The binder covers a largely hydrophobic patch of strands on the flagellar assembly factor FliW from an Anaerolineales bacterium, rimmed by acidic loops and by helices near both ends of the chain. All structures and outcomes here are computed predictions, and none has been measured in an assay.

Target sequence: MMTNPEPALSVELTEDSGSIEFPSGLIGLTEWKRFVLMRHPDGDPLCLLQSLEDTRLSFVLADPRQIIPDYQISLSQADLQALQLLDYNGRKDWLEEGILNPYCILSVQEEPFLVTANLLGPLLVNGKAGIGRQIILSNLGYETRYTLYPAEDLPVALRLSEEGKEQS

Starting binder, a three-helix minibinder of 74 residues: SSREEAREALAKVFSAMRALSRRMSSDPNSKKYFAIMVYLLSALKKFLTAINGGEDDEEVERIFEEAEELLARI

The predicted pose of the binder on its target:
Amino acid sequence: MMTNPEPALSVELTEDSGSIEFPSGLIGLTEWKRFVLMRHPDGDPLCLLQSLEDTRLSFVLADPRQIIPDYQISLSQADLQALQLLDYNGRKDWLEEGILNPYCILSVQEEPFLVTANLLGPLLVNGKAGIGRQIILSNLGYETRYTLYPAEDLPVALRLSEEGKEQS
Amino acid sequence: SSREEAREALAKVFSAMRALSRRMSSDPNSKKYFAIMVYLLSALKKFLTAINGGEDDEEVERIFEEAEELLARI
């Protein structure tokens, strides 16, 4: 028996970087601190945040700016310290320069079919430092369960893969 | 044999995601394609979790059948 049944599965997903630590964990999961981001070119712009501490714990992520183009992120002094950004001169520069990358957790409810995004509690990652932090964006009107796709039309949407047809 | 089926299902899921990603860049219905990609990746996550976590065979088979049905419609 070989312990190599996972190479095909693991080869399909590529680690985006080394491990990312969330020293305060995630909301509701404060003891889970070590993760990796995993991607596949065919799955862009989505990625997977995989726990290094529990193989069953993972989250589907997207950049919230894919959902709300003018998505606003404000950081407290504590946030800046935790993300190792205290010497930063301008808040928007860290996002534009790629120093800090935002992610929102996406969730699927199957019956009825519903896809939601947690825009209230994004994950922020300083990739160079290998550090992440989940924050709460109070007073900006963002929702924890922002609806991306309502419960209907899934079978119609799945027909878009036929090459002889134009899909809208 | 279930691992071979997993590899084939995985390849089909990524092929479907590739097609959706290409359509997103040229289609005003990009929100719909994005949501379908989220669904496919979530199904893949459940599948990988079930295999790695030792879920019972009935649950693993159900997840596999759901993924295959979705892929067949793409």
């Amino acid at each position: 028996m070989m312990t190599n049944p996972e190479p095909a599965l693991s080869v399909e997903l590529t680690e985006d970087s080394g491990s990312i630590e969330f020293p305060s964990g995630l909301i509701g999961l404060t003891e889970w601190k070590r993760f990796v981001l995993m991607r596949h070119p065919d799955g862009d712009p989505l990625c997977l945040l995989q726990s290094l501490e529990d193989t069953r714990l993972s989250f589907v992520l997207a950049d919230p700016r894919q959902i709300i183009p003018d998505y606003q992120i404000s950081l407290s002094q504590a946030d800046l310290q935790a993300l190792q950004l205290l010497d930063y001169n301008g808040r928007k520069d860290w996002l534009e320069e790629g120093i800090l990358n935002p992610y929102c957790i996406l969730s699927v409810q199957e019956e009825p079919f519903l896809v939601t995004a947690n825009l209230l509690g994004p994950l922020l990652v300083n990739g160079k430092a290998g550090i992440g932090r989940q924050i709460i964006l109070s007073n900006l009107g963002y929702e924890t369960r922002y609806t991306l796709y309502p419960a209907e039309d899934l079978p119609v949407a799945l027909r878009l893969s036929e090459e002889g047809k134009e899909q809208s | 044999s279930s691992r071979e089926e997993a590899r084939e299902a995985l390849a089909k899921v990524f092929s479907a995601m590739r097609a959706l990603s290409r359509r997103m860049s040229s289609d005003p219905n990009s929100k719909k394609y994005f949501a379908i990609m989220v669904y496919l990746l979530s199904a893949l996550k459940k599948f990988l979790t079930a295999i790695n976590g030792g879920e019972d065979d009935e649950e693993v088979e159900r997840i596999f059948e759901e993924a295959e049905e979705l892929l067949a419609r793409i």

Helix 2 of the binder lies across the patch, with helix 1 alongside. Mutations always refer to the binder, and each design is compared with the parent, the best design so far.

## Design 1: Along helix 2

Q: What do I36K, L48V and I51L do together?

A: The design ranks lower. In the parent, binder I36 rests against target L158 and binder L48 against target L9, while I51 has no steady partner. Adding a charge and shortening a leucine may weaken these hydrophobic contacts, but the mutant cannot be placed reliably enough to tell.

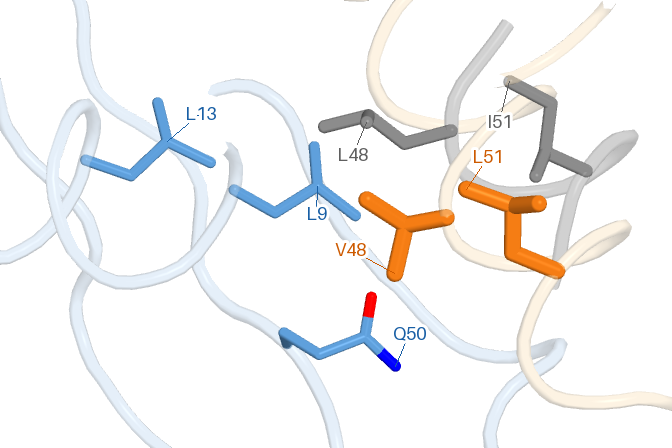
L48V and I51L near target L9, L13 and Q50, with old side chains gray, new ones orange and target residues blue. These views use one predicted model apiece and draw its polar contacts as dashes; the text goes by what most predictions agree on, which may be fewer bonds.

## Design 2: Peripheral polar residues

Q: How do R23K, D27S and N52L fare?

A: Together they are predicted to be harmful. The original residues, in helix 1, the following loop and helix 2, make no consistent contact with FliW, yet the mutant's placement is uncertain. The contacts do not explain this result.

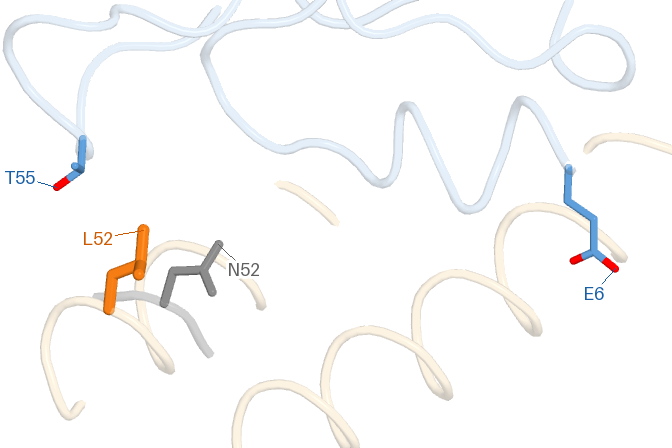
N52L beside target E6 and T55.

## Design 3: The middle of helix 2

Q: What happens with I36V, M37Y and K45E?

A: This combination ranks lower, with no dependable model of the complex. Binder I36 normally meets target L158, and M37 meets target G43. Binder K45 lies along target L48 and hydrogen-bonds to the backbone of target S58. Glutamate cannot donate that bond, which is one plausible cause among the three mutations.

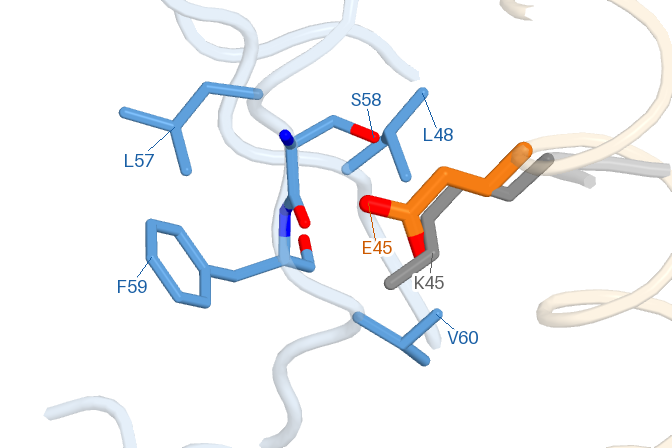
K45E, laid onto the parent's pose, with target L48, S58, F59 and V60.

## Design 4: A mutation in each helix

Q: What is the effect of F14Y, M37Q and R73Y?

A: The set is predicted to be harmful. In the parent, binder F14 touches target E12, L13 and H40, M37 touches target G43, and R73 reaches target L158. The mutant's binding mode is unresolved, so the loss cannot be pinned on any one site.

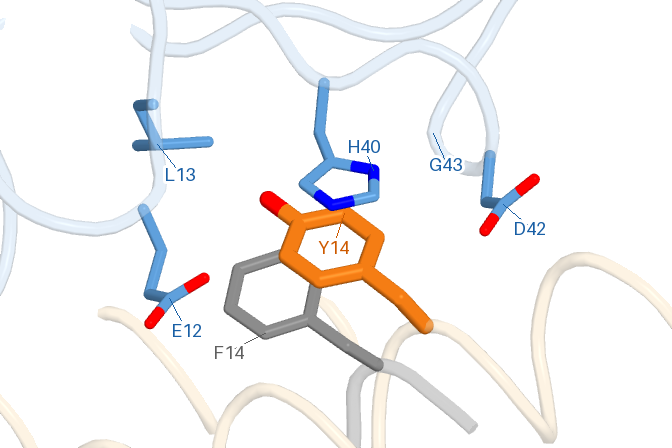
F14Y among target E12, L13, H40, D42 and G43.

## Design 5: Added hydrophobic bulk

Q: Where do R7I, N29W and K32F leave the design?

A: It ranks below the parent, and its position on FliW becomes doubtful. Of the original residues, only K32, early in helix 2, has a steady partner, target Y149. Large nonpolar groups may suit these peripheral sites poorly, though none is tested alone.

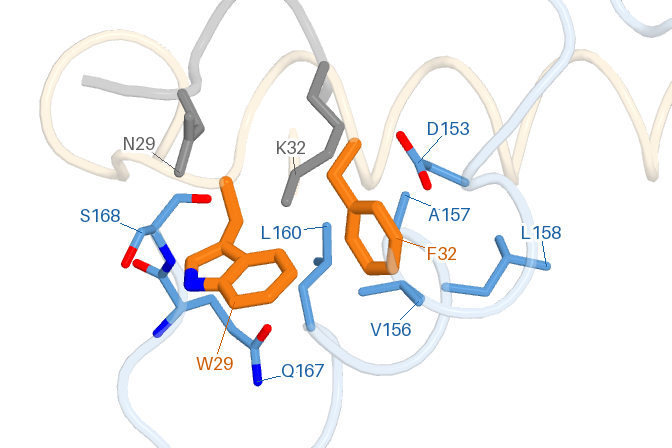
K32F and N29W, laid onto the parent's pose, near target D153, V156, A157, L158 and L160.

## Design 6: The start of helix 2

Q: What does K31R do?

A: It is predicted to be helpful, and this design becomes the parent. The lysine only grazes target L148, whereas the arginine hydrogen-bonds to the backbone of target I67. Its longer reach and broad guanidinium group probably make that bond possible without changing the charge.

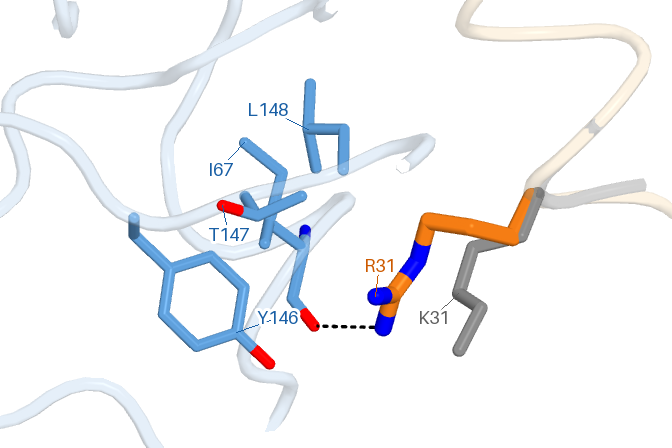
K31R with target I67, Y146, T147 and L148.

## Design 7: Late in helix 1

Q: How does S21Y compare?

A: It ranks higher and is carried forward. The serine's hydrogen bond to the backbone of target D44 gives way to a ring lying against target D44 and P45. Proline is a good partner for aromatic rings, and the broader contact seems to outweigh the lost bond.

Other contacts rearrange too. Target P45 trades binder M24 for M37, target L48 trades binder K45 for L41, and binder R73 leaves target L158.

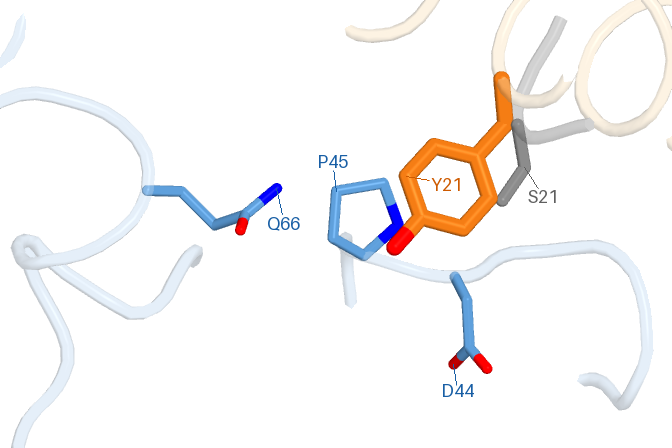
S21Y with target D44, P45 and Q66.

## Design 8: The far end of helix 2

Q: What comes of K45R, I51F and G53N?

A: The trio ranks higher, giving a new parent. Binder R45 lies along target L48 and S58, although the lysine's backbone hydrogen bond is gone. Binder F51 reaches target L9, which the isoleucine did not steadily touch, and binder L10 also gains contact there. N53 brushes target T55 and R56, where glycine only skimmed the latter. Better coverage of the target's leucines may explain the gain, but the credit belongs to the group.

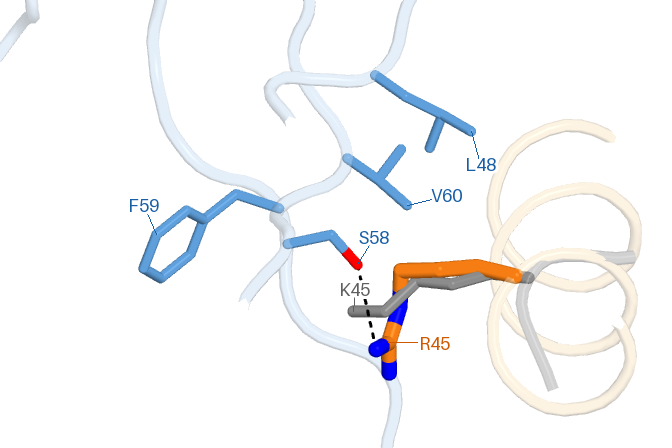
K45R with target L48, S58, F59 and V60.

## Design 9: Position 20

Q: What follows from L20W?

A: The design ranks far lower. This helix 1 leucine makes only glancing contact with target L160, and with tryptophan the complex is no longer modelled with confidence. So slight a contact does not explain the drop, though the large ring might crowd the binder's own helices.

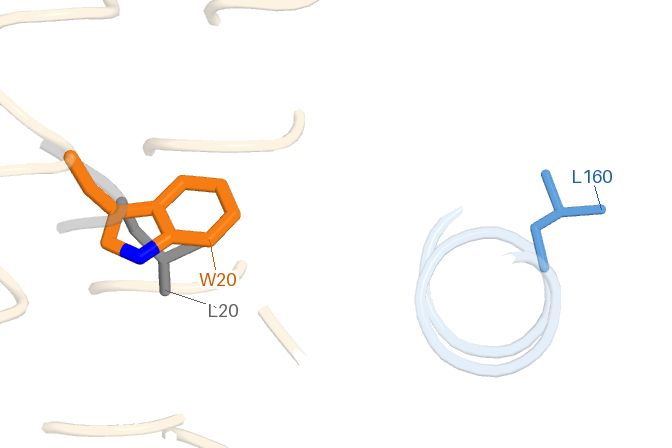
L20W near target L160.

## Design 10: Two leucines and an arginine

Q: How does the binder respond to L10Y, R22E and L48K?

A: They are predicted to be very harmful, leaving no trustworthy placement. In the parent, binder L10 and L48 both touch target L9, with L10 also meeting target E12, while R22 has no regular partner. A bulky ring and a new charge could disrupt this small hydrophobic cluster.

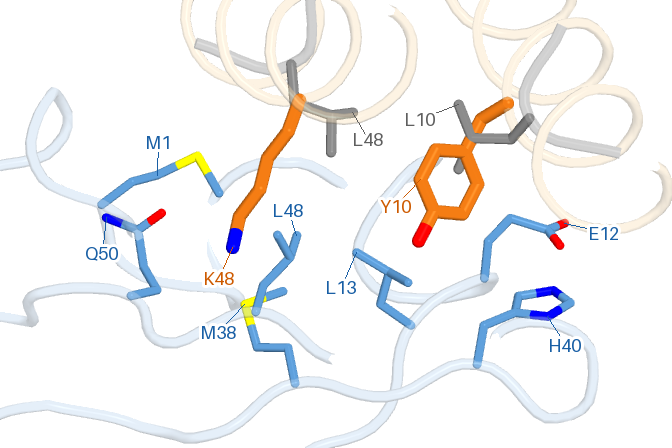
L10Y and L48K, laid onto the parent's pose, near target E12, L13, M38, H40, L48 and Q50.

## Design 11: Center and rim

Q: What about R23F, R31A and V38L?

A: This design falls far below the parent and has no reliable docking position. Binder R23 has no steady contact to lose, but alanine at 31 cannot keep the arginine's bond to target I67 or its reach to target L148. Binder V38 nestles among target L46, L106, V108 and V115, where leucine may be too large. Either change could account for the drop.

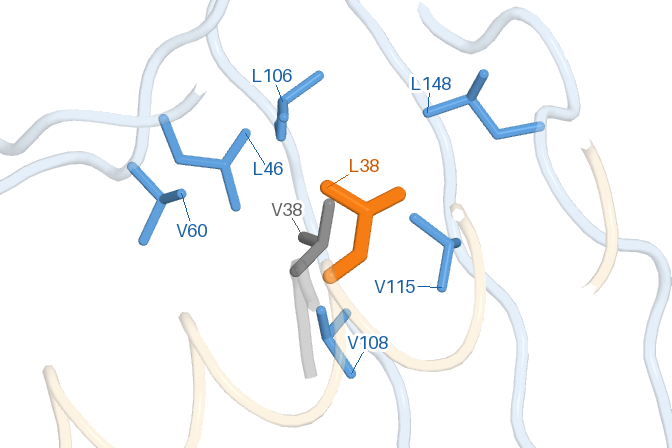
V38L, laid onto the parent's pose, among target L46, V60, L106, V108, V115 and L148.

## Design 12: Helix 2 and the C-terminus

Q: What results from R31I, Y33R and I74K?

A: The ranking is much lower, and the complex is uncertain. Isoleucine, like alanine, cannot supply the side-chain hydrogen bond to target I67. Binder Y33 and I74 both rest against target L160 in the parent, and charged replacements probably suit that leucine less well.

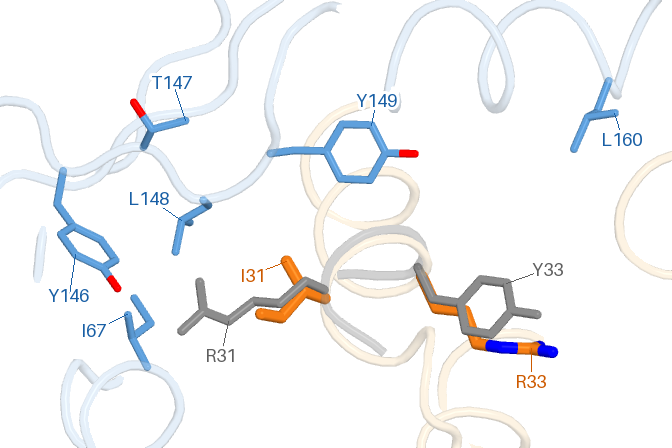
R31I and Y33R with target I67, Y146, L148, Y149 and L160.

## Design 13: A pair in helix 1

Q: How do F14Y and R23K do as a pair?

A: They are predicted to be helpful, and both join the parent. Binder Y14 keeps the phenylalanine's contacts with target H40, D42 and G43 but lets go of target L13, and its hydroxyl may suit this polar loop. Position 23 still has no steady partner, while binder R3 gains contact with target E6.

Neither mutation is isolated. Each appeared earlier in a lower-ranking design, with other companions and another parent, so a group's result is no verdict on each member.

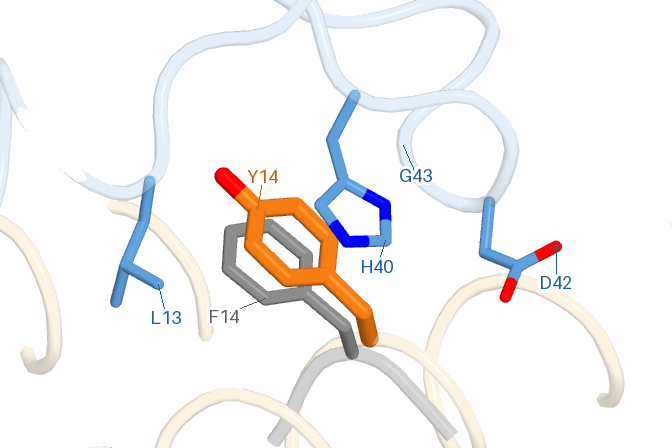
F14Y with target L13, H40, D42 and G43.

## Design 14: Position 24

Q: What does M24R change?

A: It is predicted to be neutral, so the parent stays. Methionine and arginine alike only brush target Q66 from the end of helix 1. Elsewhere, binder A6 and Y14 gain contacts with target L9 and L13 respectively, while binder Y21 loses target D44 and M37 loses target P45. These shifts may roughly cancel.

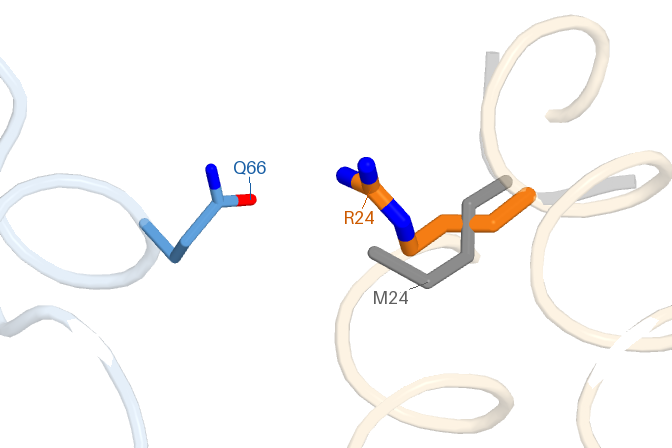
M24R beside target Q66.

## Design 15: Helices 2 and 3

Q: What do A35I, N52Y and R62K bring?

A: The design ranks far lower, and the binder shifts on the target. Binder A35 fits against target F113, V115 and Y149, whereas isoleucine trades V115 for target L148, perhaps because it needs more room. Position 52 moves from target A8 to S10, and K62 lacks the arginine's salt bridge to target E110. Binder R3 also loses its hydrogen bond to the backbone of target P7, and K32 leaves target Y149 and A157.

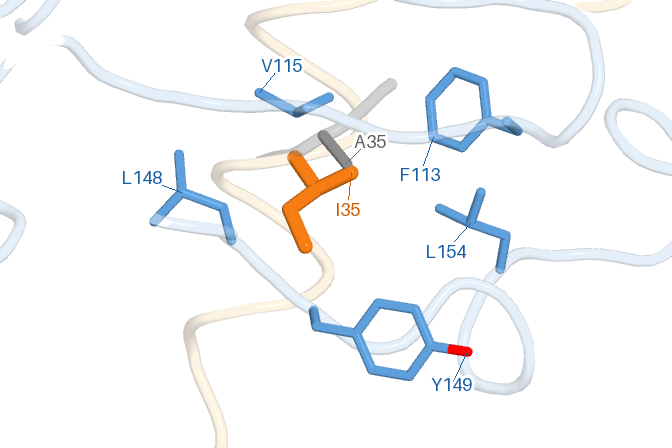
A35I with target F113, V115, L148, Y149 and L154.

## What FliW wants from a binder

Design 13 is the best overall. It carries F14Y, S21Y, R23K, K31R, K45R, I51F and G53N, ranks far higher than the start, and has a confidently predicted interface.

Final sequence: SSREEAREALAKVYSAMRALYRKMSSDPNSRKYFAIMVYLLSALRKFLTAFNNGEDDEEVERIFEEAEELLARI

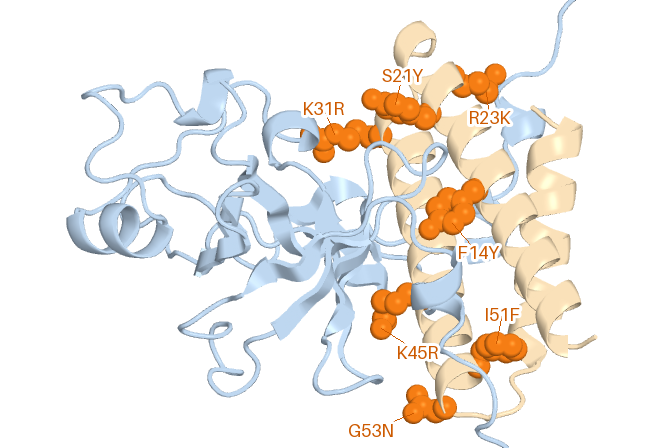
The whole final complex, with the target pale blue, the binder pale orange and side chains that differ from the start as orange spheres.

The predictions favor a hydrophobic face on helix 2, with binder F34, A35, V38, Y39 and L41 covering target L46, V60, L106, F113, V115 and L148. Nonpolar side chains also suit the flanks, where binder L48 and F51 meet target L9, and binder Y33, I36, L70 and I74 meet target L158 or L160.

At the rim, the best-supported choices are arginine at binder position 31, for the backbone of target I67, and tyrosine at 21, for target P45, since each helps on its own. Binder Y14 and R45 are favored as members of groups. Positive charges complement the acidic edges in the final model, pairing binder R3 and R7 with target E12, binder R18 with target D42, and binder K46 and R62 with target E110.

The clearest thing to avoid is tryptophan at binder position 20. Combined mutations also suggest caution about enlarging binder A35 or V38, removing R31, making position 45 acidic, or placing charges against the target's flanking leucines.